Mutating a minibinder against a DUF4440 domain-containing protein

The target, a DUF4440 domain-containing protein from Xanthomonadaceae, had this sequence: MHIKEYEERLRIAMLRSDVAELEVLIDDALLFVGPDGGIYTKADDLQLHRSGAQRMTQADWQAMEVRSYGTTCVTVVTAQLSGTLMEVPFAGQFRYVRTWVQREGIWRVVAGSVSPIAAPGI

The starting design was a 64-residue minibinder: SEEEEIKEALKKIRREFLEIAKELGDDDADKNIYLAVRLNSNDEYVVTGFADGRQIKKKIKKRN

This is the structural model for those sequences.
């Protein structure tokens, strides 16, 4: 399975808040840097979905760059996201950097970050 | 409750960004406000909003 297919699985899992699939795709030792500079763990991410605190209504991967290094792969995804956090609406364009590692034929996200992209005209 | 406090902080941050956007004549601001919440190592909920290169952050102490 190519890393682009794993990114698509992740996109769908995020959009559906599919905790079982997120459990498979995310490494237990994940370190993720949010747009606020904070460090989020796998447990943090899963709890947002599991509790219903975060719900996506749009998750569109608009562009993707891939760099492969054997059993490590880096993706850079430009995404349009919309949803609610504790029923409060959010939306915006973002850039993800994710590091994927393959073990025993399965790719998992081990690290990543997300940054907002300013609207055009600034 | 902590949950209610977090939700109110999110609403207030979003409202603040929408007020700034109104002052600047930005009719599309509602499509460009990102919100996040996490628990930090000091047992504080960090509630953050982002819009147009600006950030507003609030902290709420976790209760026992």
């Amino acid at each position: 399975m190519h890393i682009k297919e794993y990114e698509e699985r992740l996109r769908i899992a995020m959009l559906r808040s599919d905790v079982a699939e997120l459990e498979v795709l995310i490494d237990d030792a994940l370190l993720f840097v949010g747009p606020d500079g904070g460090i989020y763990t796998k447990a943090d991410d899963l709890q947002l979905h599991r509790s219903g605190a975060q719900r996506m209504t749009q998750a569109d991967w608009q562009a993707m760059e891939v760099r492969s290094y054997g059993t490590t792969c880096v993706t850079v995804v430009t995404a349009q996201l919309s949803g609610t956090l504790m029923e409060v609406p959010f939306a915006g364009q973002f850039r993800y950097v994710r590091t994927w590692v393959q073990r025993e034929g399965i790719w998992r996200v081990v690290a990543g970050s997300v940054s907002p992209i300013a609207a055009p005209g600034i | 409750s902590e949950e209610e406090e977090i939700k109110e902080a999110l609403k207030k941050i979003r409202r603040e960004f929408l007020e700034i956007a109104k002052e600047l004549g930005d009719d599309d601001a509602d499509k460009n406000i990102y919100l996040a919440v996490r628990l930090n190592s000091n047992d504080e909920y960090v509630v953050t909003g982002f819009a147009d290169g600006r950030q507003i952050k609030k902290k709420i102490k976790k209760r026992n």

The site consisted largely of the target's strands and loops. The binder's first helix lay along a greasy stretch formed by target Leu85, Met86, Val88 and Pro89, with a salt bridge to Glu87. Its first strand paired with the backbone of target Ala91 and set side chains against Phe90 and Phe94, while its first and second strands both met the target loop carrying Pro35 and Asp36. All structures and effects here were computed from models of the interface, and none was measured experimentally.

The first mutant, Phe50Arg, ranked lower than the starting design. In the binder's second strand, the phenylalanine had rested on target Pro35 and Asp36, whereas arginine only grazed Pro35 and Pro116. It formed no salt bridge with the nearby aspartate, so a flat ring was apparently given up for little in return.

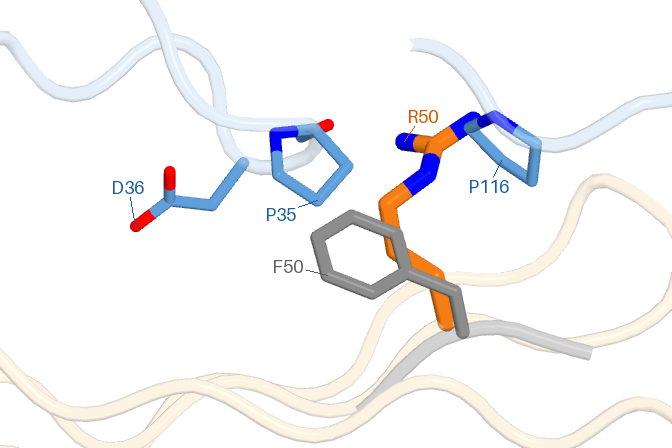
Phe50Arg near target Pro35, Asp36 and Pro116, with the old side chain in gray, the new one in orange and target residues in blue. These views use one predicted model apiece and draw its polar contacts as dashes; only those that persist from model to model count as bonds in the text.

Lys11Met + Ile33Met + Thr48Asn was also predicted to impair binding. Binder position 11 still just brushed target Val88, and position 33 kept its main-chain hydrogen bond to target Ala91. The binder even gained hydrogen bonds, from Asn48 to target Asp36 and between the backbones of Asn32 and target Ala91. These contacts did not explain the drop.

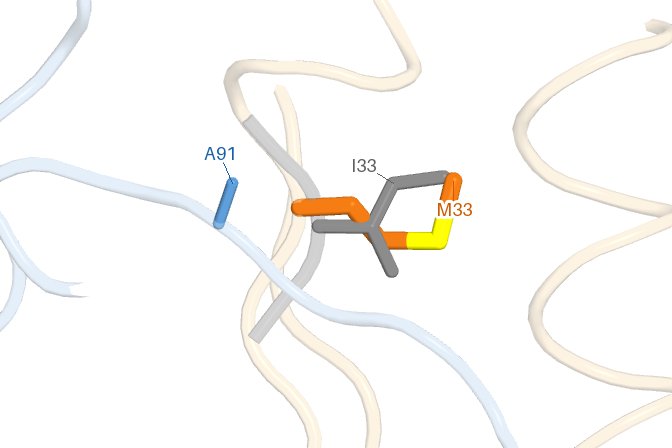
Ile33Met beside target Ala91.

Glu3Pro + Leu35Glu ranked below the start. Binder Glu3 had leaned on target Met86, and Leu35, in the first strand, on target Val88 and Phe90; both replacements made only glancing contact. A carboxylate is a poor partner for such a nonpolar patch, though the proline in the helix may have shared the blame.

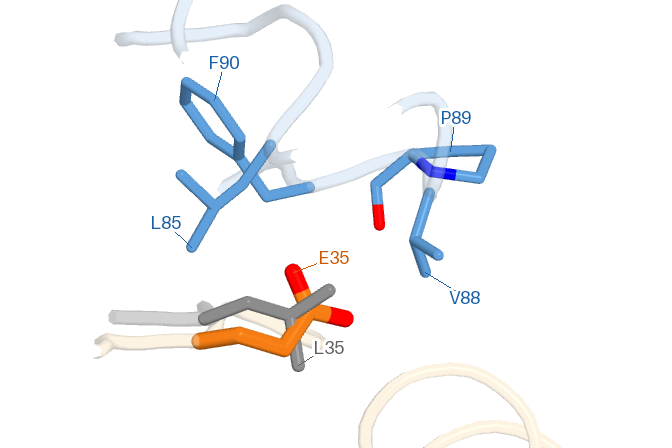
Leu35Glu with target Leu85, Val88, Pro89 and Phe90.

Leu35Asn + Val37Pro + Lys57Thr ranked far lower, and the binder could not be placed reliably. The mutant removed first-strand side chains that had covered target Leu85, Val88 and Phe90, while binder Lys57 had only skimmed target Asp36. Proline, lacking a backbone NH, could also have disrupted the strand itself.

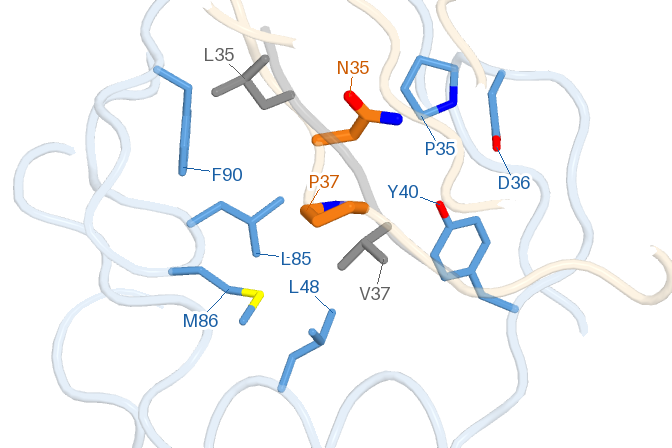
Leu35Asn + Val37Pro laid onto the earlier design's pose, with target residues including Tyr40, Leu85, Met86 and Phe90.

Arg14Val alone was predicted to impair binding severely. From the binder's helix, arginine had lain across target Val88 and Pro89 and hydrogen-bonded to the Pro89 backbone. Valine scarcely reached Val88. Elsewhere binder Glu3 left target Met86, and new contacts from binder Asn32 and Phe50 did not compensate. The position seemed to need both reach and a hydrogen-bond donor.

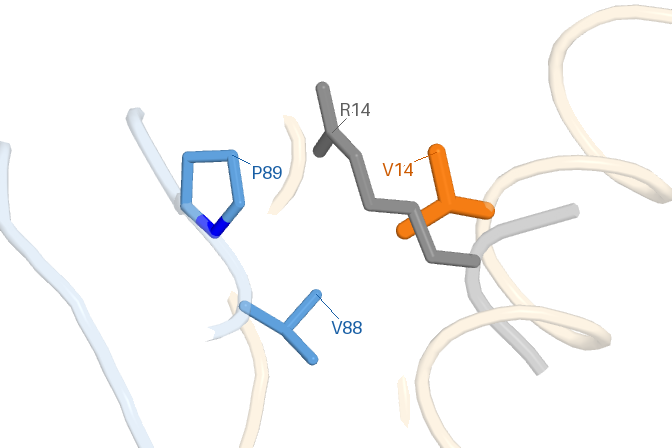
Arg14Val opposite target Val88 and Pro89.

Tyr34Phe + Val37Leu ranked higher and became the working design. Both first-strand positions kept their partners, Phe34 against target Pro35, Phe90 and Phe94, and Leu37 against target Leu85. Shedding a hydroxyl may have suited the nonpolar surroundings, and the longer leucine may have fitted more snugly, but the two contributions could not be separated.

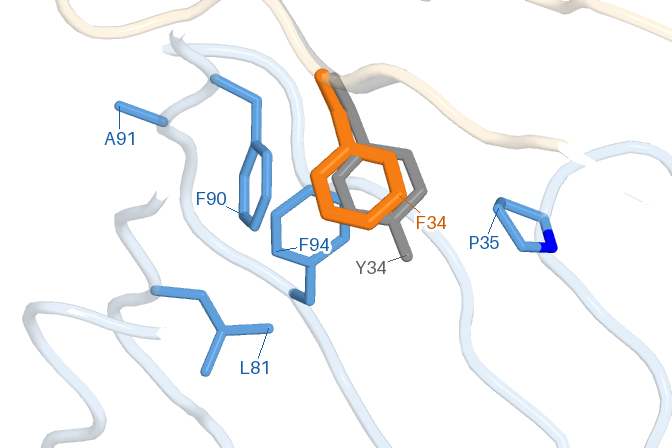
Tyr34Phe among target Pro35, Leu81, Phe90, Ala91 and Phe94.

On that background, Arg14Lys + Leu37Tyr ranked lower. Lysine preserved the hydrogen bond to the backbone of target Pro89 but lost arginine's packing against Val88 and Pro89. Tyrosine spread beyond target Leu85 to Leu48 and Met86. Either the lost packing outweighed that broader contact, or the bulky ring was itself unwelcome.

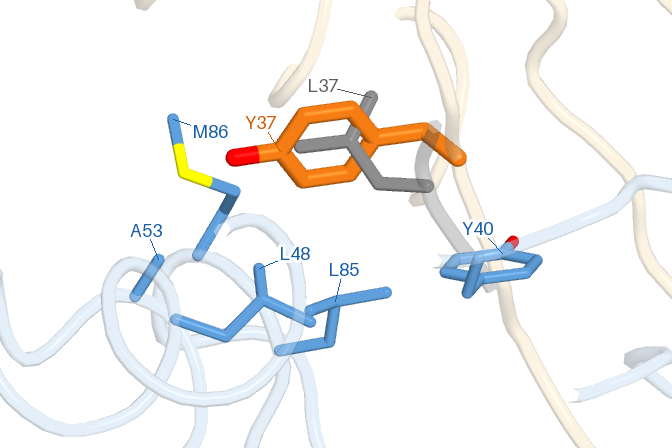
Leu37Tyr with target Tyr40, Leu48, Ala53, Leu85 and Met86.

A large loss of binding was predicted for Ile6Tyr + Phe34Val, which gave no dependable model of the complex. Binder Ile6 had sat against target Met86, and Phe34 against target Pro35, Phe90 and Phe94. Valine was plausibly too short for that patch, although tyrosine might also have crowded the methionine.

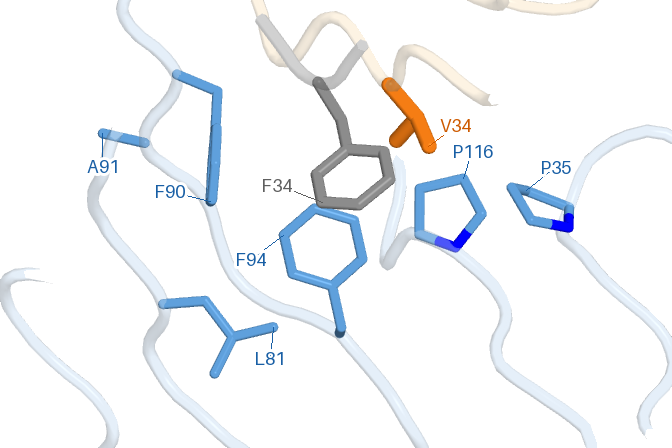
Phe34Val facing target residues including Pro35, Phe90, Phe94 and Pro116.

Arg14Trp + Phe34Val likewise ranked far lower, with its position on the target uncertain. It shortened binder residue 34 again and removed the arginine that had held the backbone of target Pro89. Since replacing that arginine had already been costly alone, this said little about the valine itself.

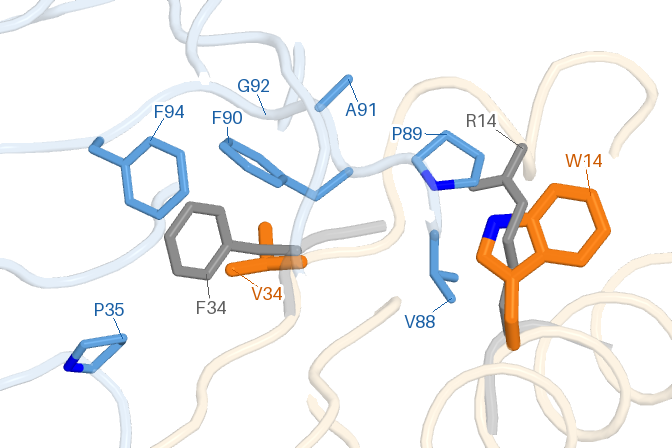
Arg14Trp + Phe34Val with target residues including Pro35, Val88, Pro89, Phe90 and Phe94.

Leu37Asp was predicted to impair binding greatly, and no trustworthy bound arrangement emerged. The binder's leucine had covered target Leu85. Aspartate is short, costly to strip of water and a poor strand former, any of which could have counted against it there.

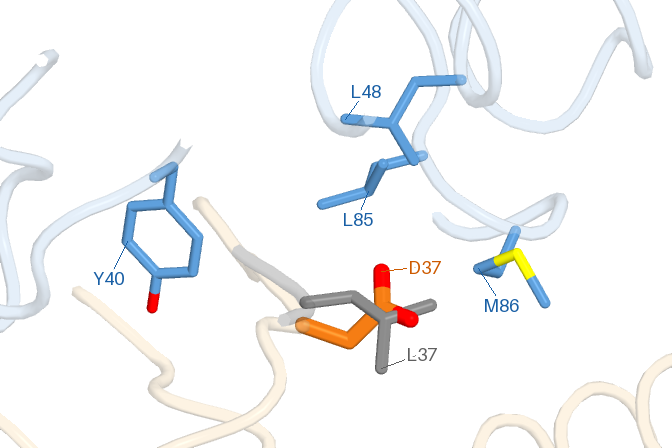
Leu37Asp near target Tyr40, Leu48, Leu85 and Met86.

Phe17Leu was predicted to improve binding and was carried forward. Neither side chain at this position in the binder's helix made persistent contact with the target, but binder Asn32, in a loop, now settled against target Ala119. A small repacking within the binder might have been responsible; the contacts offered no direct explanation.

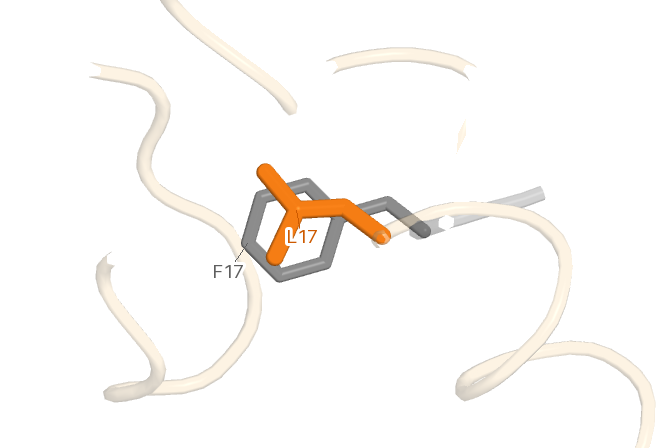
Phe17Leu, with no target residue close enough to be drawn.

Ala29Val + Asn32Arg ranked far below the new working design. In the binder's loop, position 29 still had no lasting target contact, and Arg32 met target Ala119 as asparagine had. The contacts left the loss unexplained, though a branched valine or the removal of asparagine could have strained the loop.

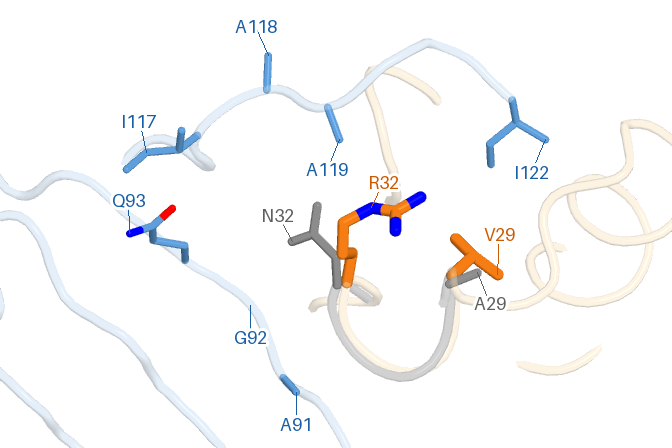
Ala29Val + Asn32Arg with target residues including Ala91, Gly92, Ile117 and Ala119.

The single mutation Asn32Ser ranked lower too. Serine gave up the contact with target Ala119 and only brushed Ala91 and Gly92. Asparagine may have had the size and backbone preferences to suit this binder loop, which would also fit the preceding mutant.

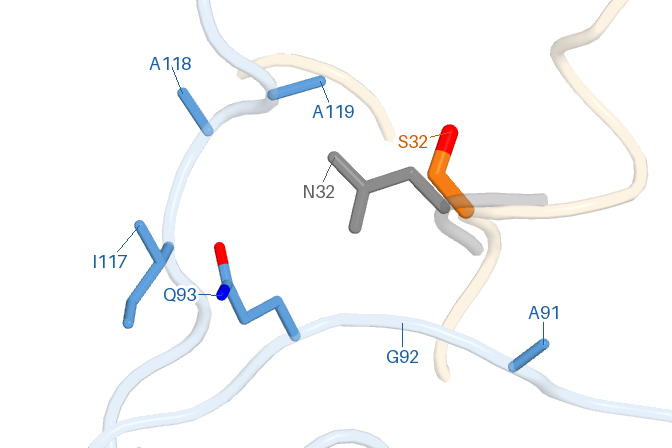
Asn32Ser near target Ala91 to Gln93 and Ile117 to Ala119.

Arg14Ile ranked far lower and could not be positioned with any certainty. Isoleucine is nonpolar, like target Val88 and Pro89, but it cannot donate a side-chain hydrogen bond to the Pro89 backbone. As with valine, hydrophobicity appeared to be no substitute for arginine's length and polar tip.

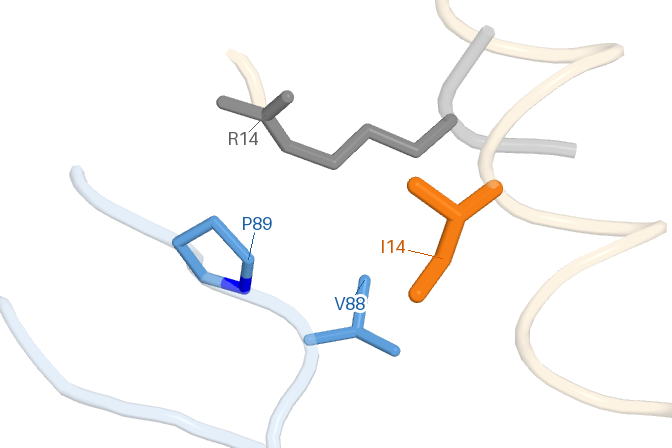
Arg14Ile laid onto the earlier design's pose, beside target Val88 and Pro89.

Predicted binding fell sharply with Arg14Phe + Arg38Pro + Phe50Ile, again without a reliable complex. Besides Arg14, the binder lost Arg38, which had formed a salt bridge with target Asp36 and lain against Gly38 and Tyr40, and the ring that had covered target Pro35. With a proline also entering the first strand, no single cause could be picked out.

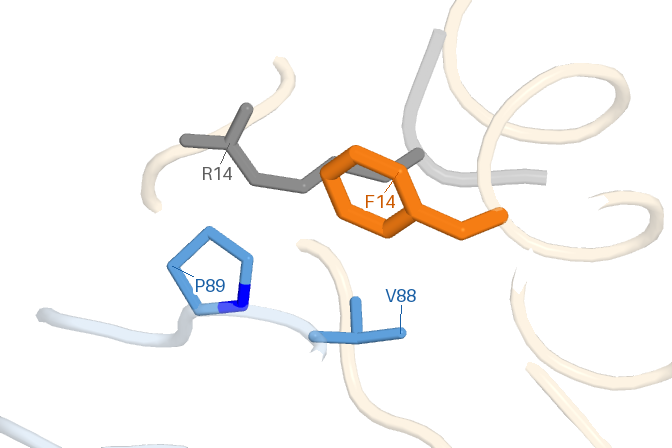
Arg14Phe next to target Val88 and Pro89.

Glu3Val + Phe34Leu + Thr48Ser ranked higher, and all three mutations entered the working design. Binder Val3 kept the contact with target Met86. Where Phe34 had by then been touching target Pro35 and Phe94, Leu34 met Ala91, Gly92, Phe94 and Pro116, while binder Ser48 largely withdrew from target Asp36. Along the binder's first strand, Ala36 gained target Pro35, Leu37 made a backbone hydrogen bond to target Tyr40, and Arg38 added packing against target Asp36. Binder Lys7 lost target Met86, and binder Asn32 lost target Ala119. The strand seemed to have seated more closely, though no one mutation could be credited.

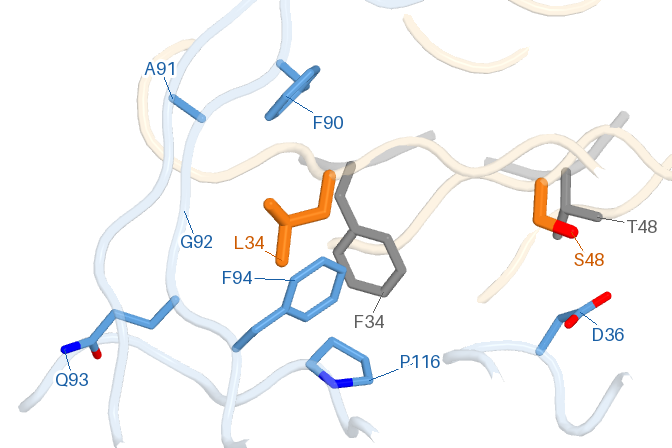
Phe34Leu + Thr48Ser with target residues including Asp36, Ala91, Gly92, Phe94 and Pro116.

Leu10Ala + Leu34Gln + Ala36Phe was predicted to impair binding heavily. In the binder's helix, Leu10 had spanned target Leu85, Met86 and Val88, and alanine reached only Val88. Binder Gln34 added hydrogen bonds to the backbones of target Gln93 and Ile117, and binder Phe36 spread over target Gly34, Pro35, Asp36 and Tyr40. Despite these and other gains, binder Leu37 lost its hydrogen bond to target Tyr40, and binder Arg38 its salt bridge and packing with target Asp36. The new ring may have displaced the strand while alanine left a gap under the helix.

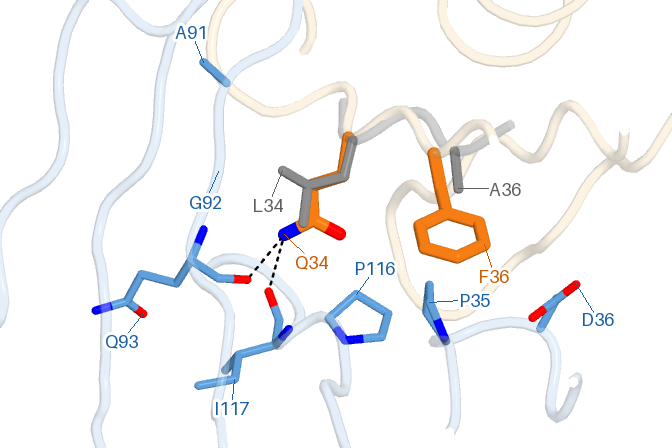
Leu34Gln + Ala36Phe with target residues including Pro35, Asp36, Gln93 and Ile117.

Lys11Glu left predicted binding about unchanged, and the working design kept its lysine. Both side chains leaned from the binder's helix onto target Val88. That contact presumably used their methylene stems, so the sign of the charge mattered little.

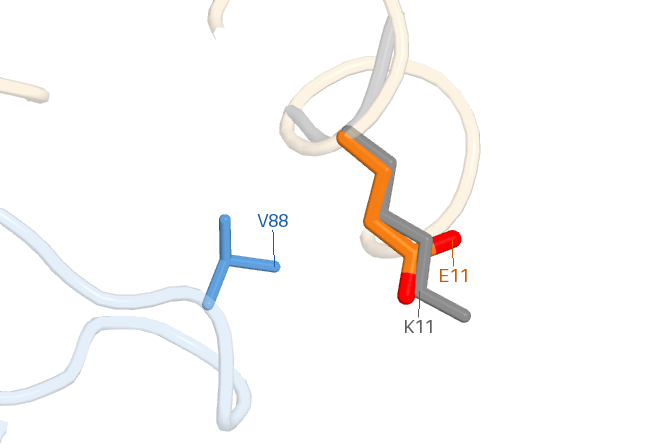
Lys11Glu alongside target Val88.

Lys31Ile + Leu34Lys + Leu35Val ranked far lower, leaving the binding mode unresolved. Binder Lys31 had been a marginal loop contact, but Leu34 had nestled by target Phe94 and Pro116, and Leu35 by target Leu85, Val88 and Phe90. Putting a charge into one nonpolar contact while shortening its neighbour was a likely, if unproven, cause.

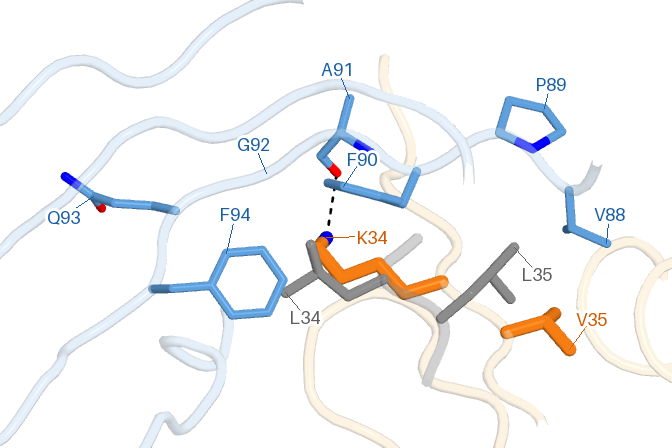
Leu34Lys + Leu35Val along the target stretch from Val88 to Phe94.

The best design overall carried Glu3Val + Phe17Leu + Tyr34Leu + Val37Leu + Thr48Ser. It ranked far higher than the start, and its interface was predicted with confidence.

Its sequence was: SEVEEIKEALKKIRRELLEIAKELGDDDADKNILLALRLNSNDEYVVSGFADGRQIKKKIKKRN

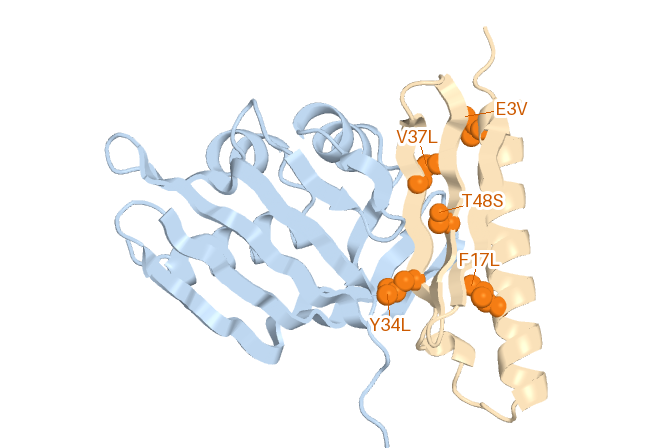
The whole final complex, with the target in pale blue, the binder in pale orange and side chains that differ from the start as orange spheres.

Taken together, the predictions favored a binder that covered target Leu85, Met86, Val88 and Phe90 with aliphatic side chains, supplied by Val3, Ile6 and Leu10 on its helix and Leu35 and Leu37 on its first strand. Binder position 34 did best as a sizeable nonpolar residue facing target Phe94, though it was only ever changed along with other positions, and position 50 favored phenylalanine over arginine against target Pro35. Away from the interface, leucine was preferred to phenylalanine at binder position 17.

Among polar contacts, the clearest preference was for arginine at binder position 14, both lying against target Pro89 and hydrogen-bonding to its backbone. The best model also tied the binder's main chain at positions 33 and 37 to target Ala91 and Tyr40, and met the target's acids with basic residues, binder Lys7 at target Glu87 and binder Arg38 and Lys57 at target Asp36. Binder position 11 tolerated either charge. The predictions disfavored replacing binder Arg14 or Asn32, and disfavored mutants that put charged or amide side chains at positions 34, 35 or 37, or proline in the first strand. Extra hydrogen bonds and larger rings did not rescue mutants that gave up the established contacts.